Designing an antibody Fv against the minor capsid protein

Target sequence (minor capsid protein): MAVFPDIRWPIYPIQESTPDISYKGQVENMTLITRKKTTKARRTYSVGYKLPTADYYKLRAFYDEVNCSGVFDWVHPETRETLNVRFADQLDFAANDYGVWMGTVKLQEV

Starting antibody Fv: VH: EVQLVESGGGLVQPGGSLRLSCAASGFSIYDDAIHWVRQAPGKGLEWVAYISTRNRYTSYADSVKGRFTISADTSKNTAYLQMNSLRAEDTAVYYCAREPKGYDVDLVNVLDYWGQGTLVTVSS VL: DIQMTQSPSSLSASVGDRVTITCRASQSIDDELAWYQQKPGKAPKLLIYSASRLRSGVPSRFSGSRSGTDFTLTISSLQPEDFATYYCQQKDLSNIVTFGQGTKVEIK

Backbone model:
Amino acid sequence: MAVFPDIRWPIYPIQESTPDISYKGQVENMTLITRKKTTKARRTYSVGYKLPTADYYKLRAFYDEVNCSGVFDWVHPETRETLNVRFADQLDFAANDYGVWMGTVKLQEV
Amino acid sequence: EVQLVESGGGLVQPGGSLRLSCAASGFSIYDDAIHWVRQAPGKGLEWVAYISTRNRYTSYADSVKGRFTISADTSKNTAYLQMNSLRAEDTAVYYCAREPKGYDVDLVNVLDYWGQGTLVTVSS
Amino acid sequence: DIQMTQSPSSLSASVGDRVTITCRASQSIDDELAWYQQKPGKAPKLLIYSASRLRSGVPSRFSGSRSGTDFTLTISSLQPEDFATYYCQQKDLSNIVTFGQGTKVEIK
Repeated sequence: MAVFPDIRWPIYPIQESTPDISYKGQVENMTLITRKKTTKARRTYSVGYKLPTADYYKLRAFYDEVNCSGVFDWVHPETRETLNVRFADQLDFAANDYGVWMGTVKLQEV
Repeated sequence: EVQLVESGGGLVQPGGSLRLSCAASGFSIYDDAIHWVRQAPGKGLEWVAYISTRNRYTSYADSVKGRFTISADTSKNTAYLQMNSLRAEDTAVYYCAREPKGYDVDLVNVLDYWGQGTLVTVSS
Repeated sequence: DIQMTQSPSSLSASVGDRVTITCRASQSIDDELAWYQQKPGKAPKLLIYSASRLRSGVPSRFSGSRSGTDFTLTISSLQPEDFATYYCQQKDLSNIVTFGQGTKVEIK
């Protein structure tokens, strides 16, 4: 099982989003009916990082290997729970200063 | 004050086992990483093993892979090196050392605090 | 694995001398190199990190520099307490750590 790269701690805040998993439909009396989908809600996390170049290269290399389809274990910085996740979006980091990369990592529970 | 104290060294026969301890104080071994580095008599430093508890990561030098296991007990703030199938070439002073992992620390990929070392002698 | 080739293996110098120790990486490691001092019977002590950055509390006579994959530790004016063995160290992307073989500095 792949594991999230061994890089420095993330910065706060950590954003957690719980999607609406209800199914919505129209019925003959024009009443909106909702029902819960059969799958569990899959939370999304947005996690900020301030990384030296060496750590950014670890993260980038890992992203290149797994991209948005590979599943890996990630330890939530606040709860310390191990979550099975994948990247939810592209990796967007900026070199805001010489040797310092800043950006966010978006993750989705599997 | 950051301190690391190794213990558990001693004399052991080839093929035997020992467990080294690294008691940490002044920081949490959950947060910062721990290395084991050894030094054979009259020789240079040789890295042995690494653990990051927060990141759930371990790595080993090829010379010890499959024989040594690094672990941590965060409730005791203590790291361990379980050494099995010991060989004469494992004879060395074993140091534990800290690698800081905080995002606000300038120190990158370095071992900033070291213990005093514990001697392991593997001899018939 | 990245090899660190350190030279010289030993040297003798007088108090006040300028001492230069070199360490060459077998491939690019950017500035990710540290220097340690080890006195007899003691654990190593971190002197320099990120190739050229001096750790707090380390005397200013110590300095580090980089030219490509060649790294240099310089002691501008050797003092009696600088008798020691010096090691360079790097850590790669796979968390494998490599030390140079060491340079023993002897003071007459």

The site centred on a target loop running from D6 to I11. Heavy-chain Y50, N55, Y57 and K101 surrounded target D6, heavy-chain D31, R54 and K101 lay against target W9, and heavy-chain Y103 rested on target I11. The heavy chain also reached the target's strand residues P52, V75, R80 and T82, while the light chain met a target helix at A54 and K58.

All structures and outcomes here are computed predictions, with no binding measurements behind them. Residues are numbered sequentially along each chain, not by an antibody scheme. Each mutant was built from and compared with the best design so far, called the reference.

1. Making the heavy-chain change Y103I in CDR-H3 lowered predicted binding. The tyrosine had rested against target I11, and the mutant could not be placed reliably on the target. Isoleucine is hydrophobic but smaller and branched, so a broad aromatic ring may suit this spot better. The starting design remained the reference.

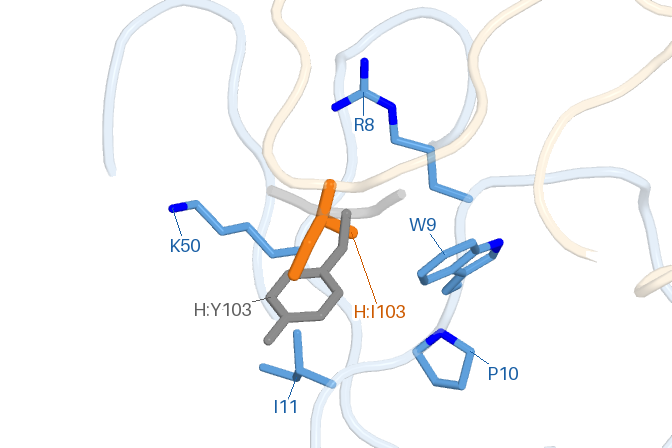
Heavy-chain Y103I is shown near target R8, W9, P10 and I11, with the old side chain gray, the new one orange and target residues blue. Here and below, any dashes link polar atoms that lie close in one sampled model; some don't hold up in repeat predictions, and the text doesn't count them.

2. The mutant with heavy-chain Y57M, G102P and Y103F behaved in the model as a compromised binder. In the reference, heavy-chain Y57 of CDR-H2 had leaned on target D6, while in CDR-H3, G102 had grazed target R8 and W9 and Y103 had met target I11. No trustworthy complex emerged. Proline might have strained the loop, but no single change could be blamed, and all were dropped.

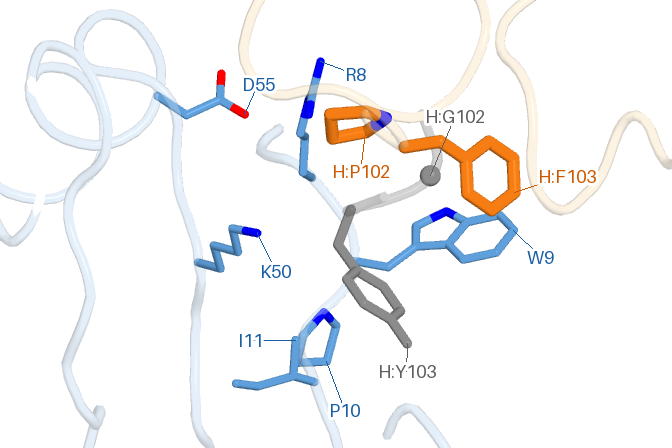
Heavy-chain G102P and Y103F are shown near target R8, W9, P10 and I11, with the mutant laid onto the earlier design's pose.

3. Consider heavy-chain R54L in CDR-H2, which improved predicted binding. Leucine lay against target W9 as arginine had, and its backbone added a hydrogen bond to target R80. Heavy-chain Y30 gained contacts with target W9 and the P77 backbone, and heavy-chain S52 bonded to target D6, although some other packing around W9 and D6 was lost. An uncharged, hydrophobic residue plausibly fits better between a tryptophan and an arginine than another positive charge does. This mutant became the reference.

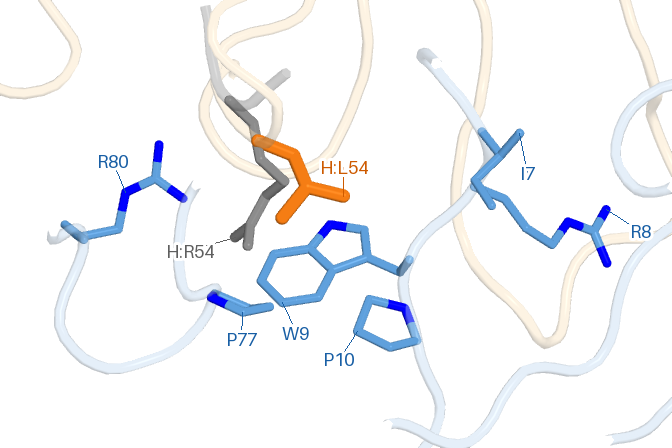
Heavy-chain R54L is shown with target W9, P77, R80 and nearby loop residues.

4. In comparison to the reference, the binder carrying heavy-chain Y30L, V105S and L107I showed a large loss of predicted affinity. Heavy-chain Y30, in CDR-H1, had engaged target W9, P77 and R80. In CDR-H3, the backbone of V105 had hydrogen-bonded to target R8, which L107 only brushed. The mutant's placement was too uncertain for contacts to explain the loss, and it was discarded.

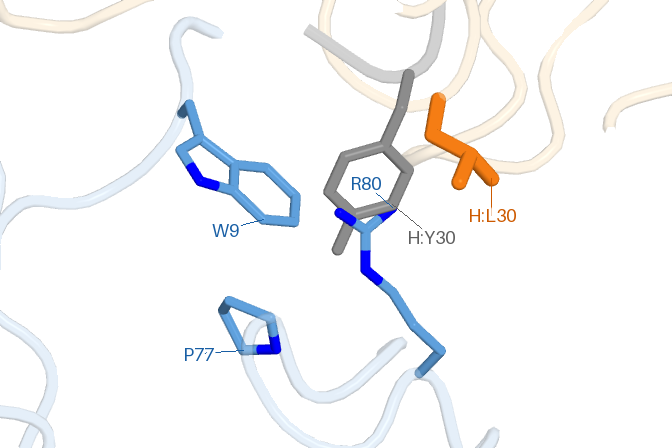
Heavy-chain Y30L, one of this mutant's changes, is shown with target W9, P77 and R80.

5. In the light-chain N95L mutant, modelled recognition of the target was far poorer than in the reference. This CDR-L3 asparagine had hydrogen-bonded to target K58, and no dependable complex was found without it. Leucine is similar in size but has no polar group to offer a lysine, which probably explains the cost. Asparagine was retained.

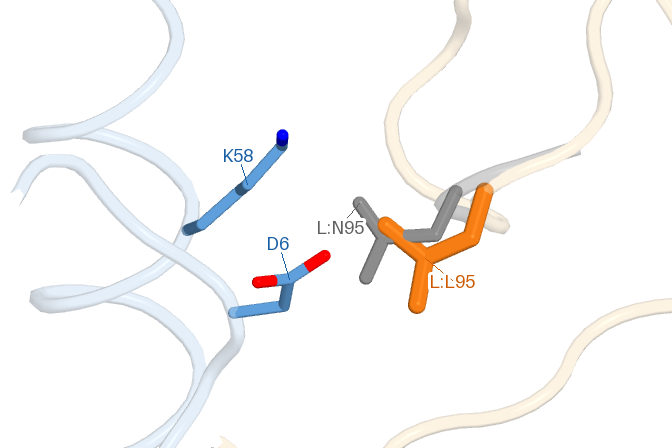
Light-chain N95L is shown with target D6 and K58.

6. Computationally, the binder carrying heavy-chain Y30L alone bound comparably to the reference. Leucine kept the contact with target W9 but gave up the packing against target R80 and the hydrogen bonds to R80 and the P77 backbone. Those interactions therefore seemed dispensable, and this change by itself did not account for mutant 4. The reference kept its tyrosine.

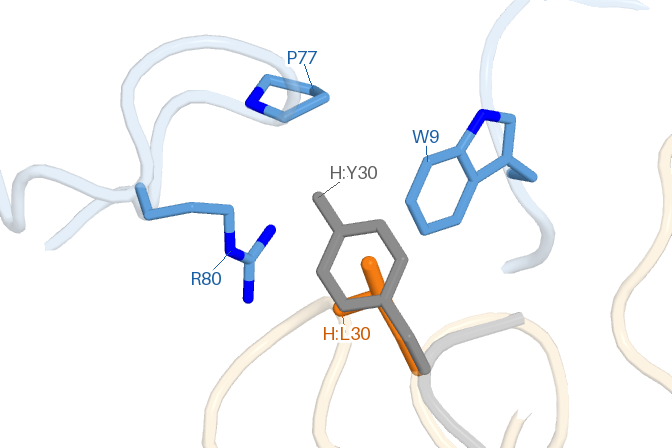
Heavy-chain Y30L is shown beside target W9, P77 and R80.

7. When heavy-chain L54R and K101R were made together with light-chain L93M, predicted binding went up. The restored heavy-chain R54 still met target W9 but lost the backbone bond to target R80. In CDR-H3, R101 preserved the salt bridge to target D6 and a backbone hydrogen bond to target W9. In CDR-L3, M93 touched target K58 but no longer target Y57. Elsewhere, heavy-chain P100 gained a backbone bond to target R8 and heavy-chain V105 settled against target K50 and P52, while CDR-H1 lost contacts. Credit could not be assigned to any one change, and all three entered the reference.

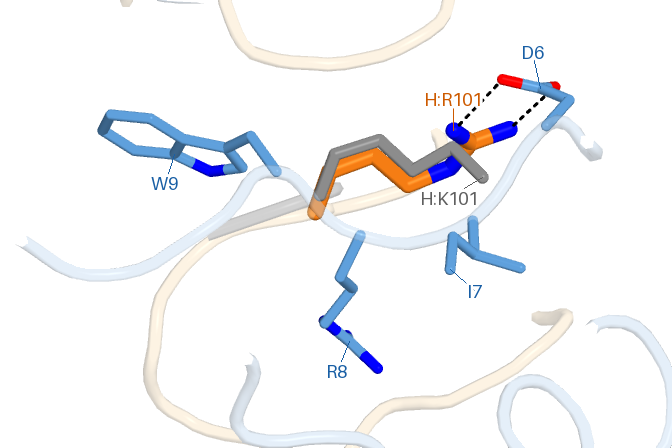
Heavy-chain K101R is shown with target D6, I7, R8 and W9.

8. The heavy-chain Y103S mutant behaved as a severely compromised binder in the prediction. The ring that had covered target I11 was gone, and the model settled on no reliable arrangement. Together with mutant 1, this suggested that the position needs a large surface, which a small polar serine cannot supply. The change was rejected.

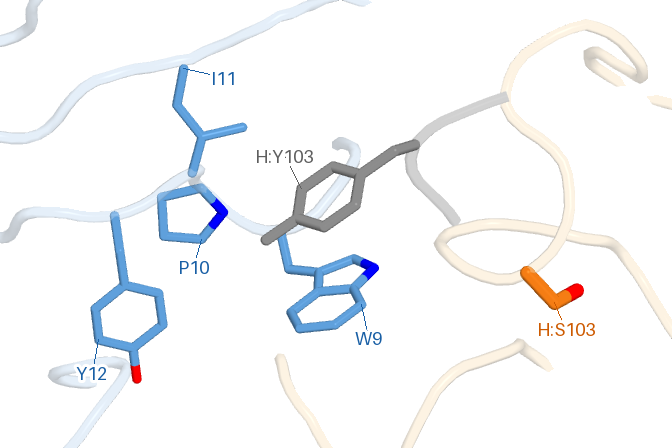
Heavy-chain Y103S is shown near target W9, P10, I11 and Y12, with the mutant laid onto the earlier design's pose.

9. Consider next heavy-chain V105S, which strengthened computed binding. Valine had lain against target K50, P52 and V100, whereas serine made a backbone hydrogen bond to target R8. Heavy-chain R101 also paired backbone to backbone with target W9, though heavy-chain P100 lost its bond to target R8. The smaller, polar residue may have let CDR-H3 fit better along the target loop. It was carried forward, despite having been part of the unsuccessful mutant 4, where both the accompanying changes and the reference differed.

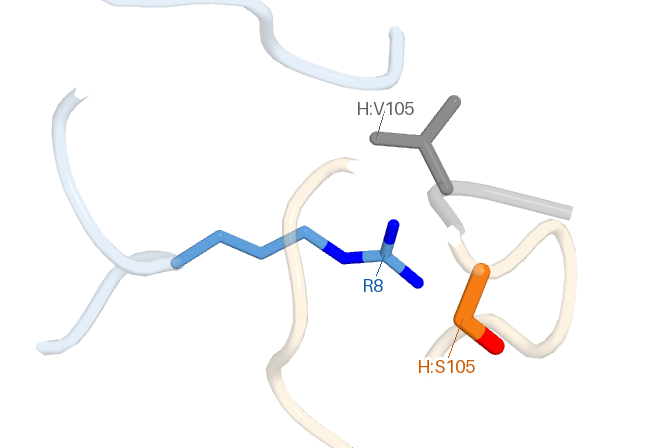
Heavy-chain V105S is shown with target R8, with the old binder laid onto the new pose.

10. Compared with the reference, the binder carrying heavy-chain N109D showed essentially no change in predicted affinity. This CDR-H3 asparagine had only skimmed target A54 and K58. Aspartate formed a salt bridge with target K58 but also approached the negative target D55, so attraction and repulsion may have cancelled. The change was not kept.

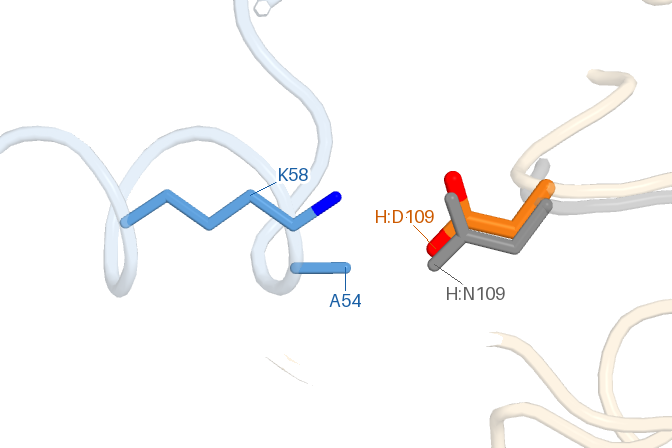
Heavy-chain N109D is shown with target A54 and K58.

11. In the mutant with heavy-chain R54N, N55Y and Y103L, predicted recognition was far poorer than in the reference. Heavy-chain N54 still touched target W9, and heavy-chain L103 spread over target P10, I11 and Y12. Heavy-chain Y55 exchanged asparagine's hydrogen bonds to target D6 and the I7 backbone for packing against target V3, F4, W74 and V75 and a bond to the V75 backbone. Neighbouring contacts shifted too. The new packing may not have repaid the loss of well-placed polar bonds or of the CDR-H3 ring, but these effects were not separated. The reference stood.

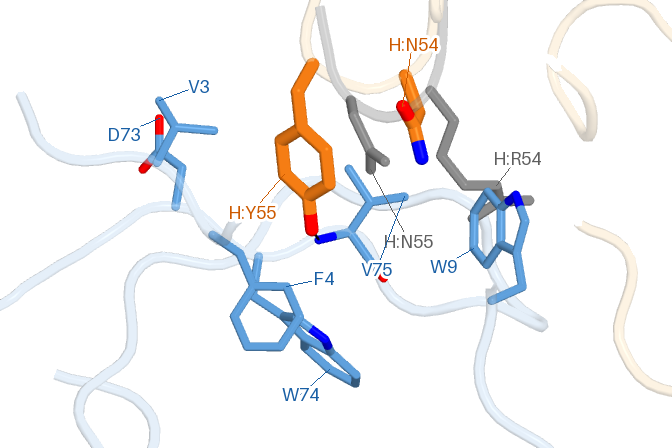
Heavy-chain N55Y and R54N are shown near target V3, F4, W9, W74 and V75, with the old binder laid onto the new pose.

12. Computationally, the binder carrying heavy-chain R101L bound very unfavorably compared with the reference. Arginine had formed a salt bridge with target D6 and had held target W9 through both packing and a backbone hydrogen bond. Leucine made only glancing contact with target R8 and W9. Since lysine had also reached target D6, a long, positively charged side chain appeared to be the requirement. Arginine stayed.

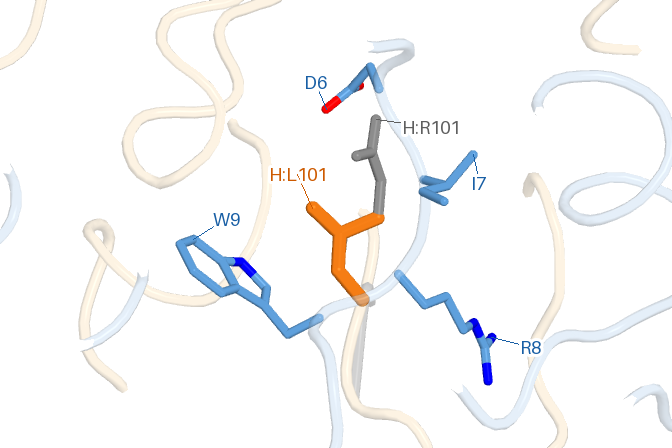
Heavy-chain R101L is shown with target D6, I7, R8 and W9.

13. Making heavy-chain Y30K, R101K and Y103R together sent predicted binding sharply down. The replaced residues had contacted, in turn, target R80, target D6 and W9, and target I11, and the mutant's own contacts could not be established. New positive charges near target R80 and the hydrophobic I11 were plausible liabilities, although neither was tested alone. None of the changes was kept.

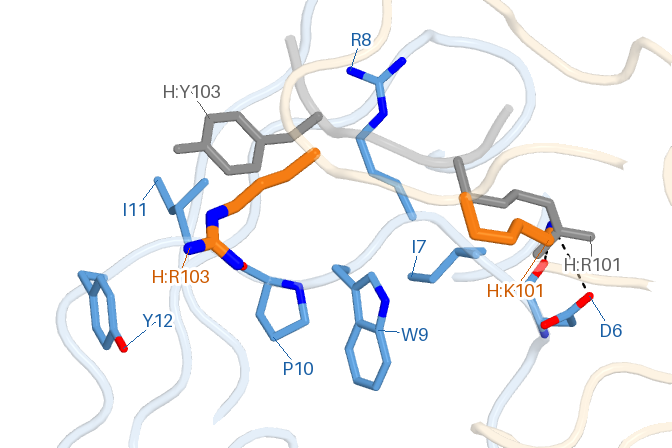
Heavy-chain Y103R and R101K are shown along the target stretch from D6 to Y12.

14. The heavy-chain R54L mutant, made now from the updated reference, behaved in the model as an improved binder. Where arginine had met target W9, leucine lay against both W9 and P77 and made a backbone bond to target R80. Heavy-chain T53 also bonded to target R80, and heavy-chain Y30 regained target W9 and P77, while heavy-chain D31 and Y50 lost some packing. The repeated benefit suggested that mutant 7 had improved in spite of its return to arginine here. Leucine was carried forward.

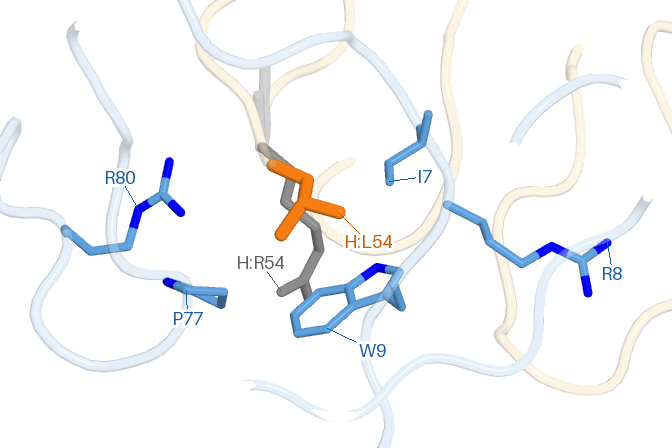
Heavy-chain R54L is shown with target I7, R8, W9, P77 and R80.

15. Consider heavy-chain S52N in CDR-H2, which greatly worsened predicted binding. Serine had hydrogen-bonded to target D6, and the mutant yielded no credible bound structure. Asparagine can also donate hydrogen bonds, so its extra bulk among the residues crowding target D6 was a likely problem. Serine was retained.

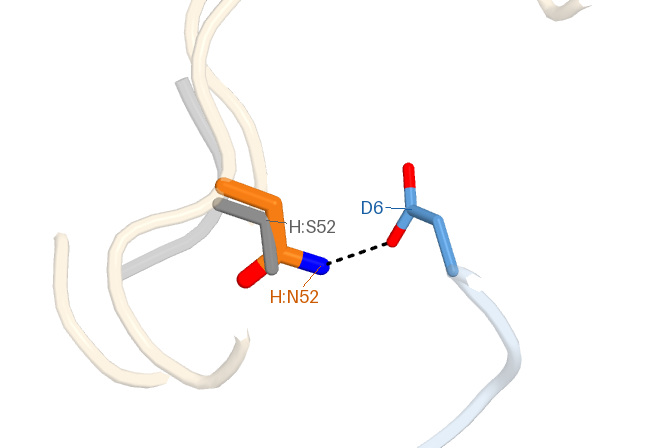
Heavy-chain S52N is shown with target D6.

16. In comparison to the reference, the binder carrying heavy-chain G102Y showed a large loss of computed affinity. Glycine had made a backbone hydrogen bond to target R8, whereas tyrosine leaned on target W9 instead. Glycine's small size and conformational freedom probably help CDR-H3 follow the target loop closely. The change was dropped.

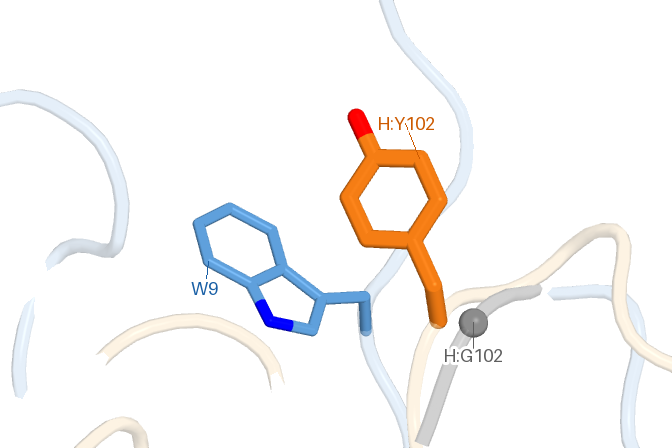
Heavy-chain G102Y is shown with target W9.

17. In the heavy-chain L107M mutant, modelled recognition was about equal to that of the reference. Leucine had scarcely reached target R8. Methionine made a backbone hydrogen bond to it, and light-chain M93 gained contact with target Y57, yet these additions brought no evident benefit. The reference was unchanged.

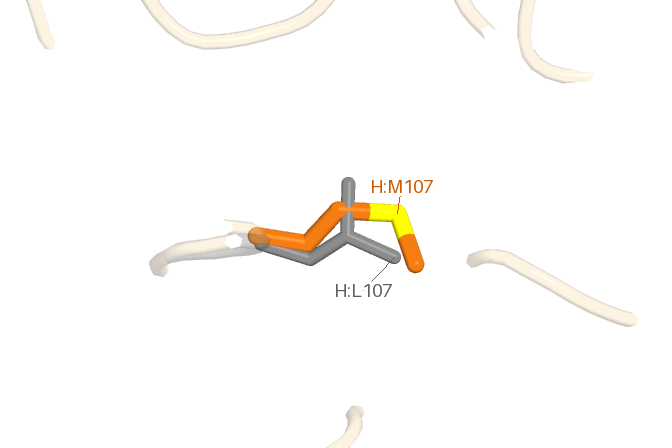
Heavy-chain L107M is shown with no target residue close enough to be drawn.

The best design overall was mutant 14, which carried heavy-chain R54L, K101R and V105S with light-chain L93M. It was predicted to bind far better than the starting antibody, and its interface was modelled with confidence.

Final sequence: VH: EVQLVESGGGLVQPGGSLRLSCAASGFSIYDDAIHWVRQAPGKGLEWVAYISTLNRYTSYADSVKGRFTISADTSKNTAYLQMNSLRAEDTAVYYCAREPRGYDSDLVNVLDYWGQGTLVTVSS VL: DIQMTQSPSSLSASVGDRVTITCRASQSIDDELAWYQQKPGKAPKLLIYSASRLRSGVPSRFSGSRSGTDFTLTISSLQPEDFATYYCQQKDMSNIVTFGQGTKVEIK

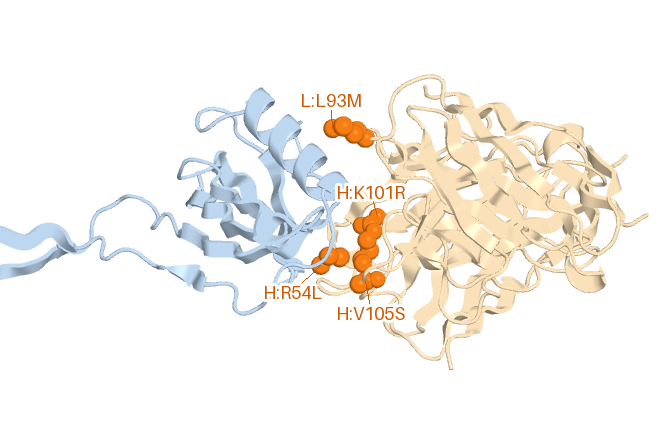
The whole final complex is shown with the target pale blue, the binder pale orange and the side chains that differ from the start as orange spheres.

The predictions favored a binder that surrounds target D6 with well-fitted polar partners. These were a long, positive side chain at heavy-chain 101 and hydrogen-bonding groups at heavy-chain Y50, S52 and N55, with position 52 kept small. Along the rest of that target loop, they favored glycine at heavy-chain 102, tyrosine at 103 against target I11, and serine over valine at 105, all making backbone bonds to target R8. Beside target W9, P77 and R80, hydrophobic leucine was preferred to arginine at heavy-chain 54. At the target helix, K58 was better served by polar asparagine than by leucine at light-chain 95.

Heavy-chain positions 30, 107 and 109 accepted leucine, methionine and aspartate, respectively, with no clear predicted gain or loss. The predictions argued against enlarging heavy-chain 52 or 102, removing the ring at heavy-chain 103, and putting a hydrophobic side chain at heavy-chain 101 or light-chain 95, where the target presents a charge.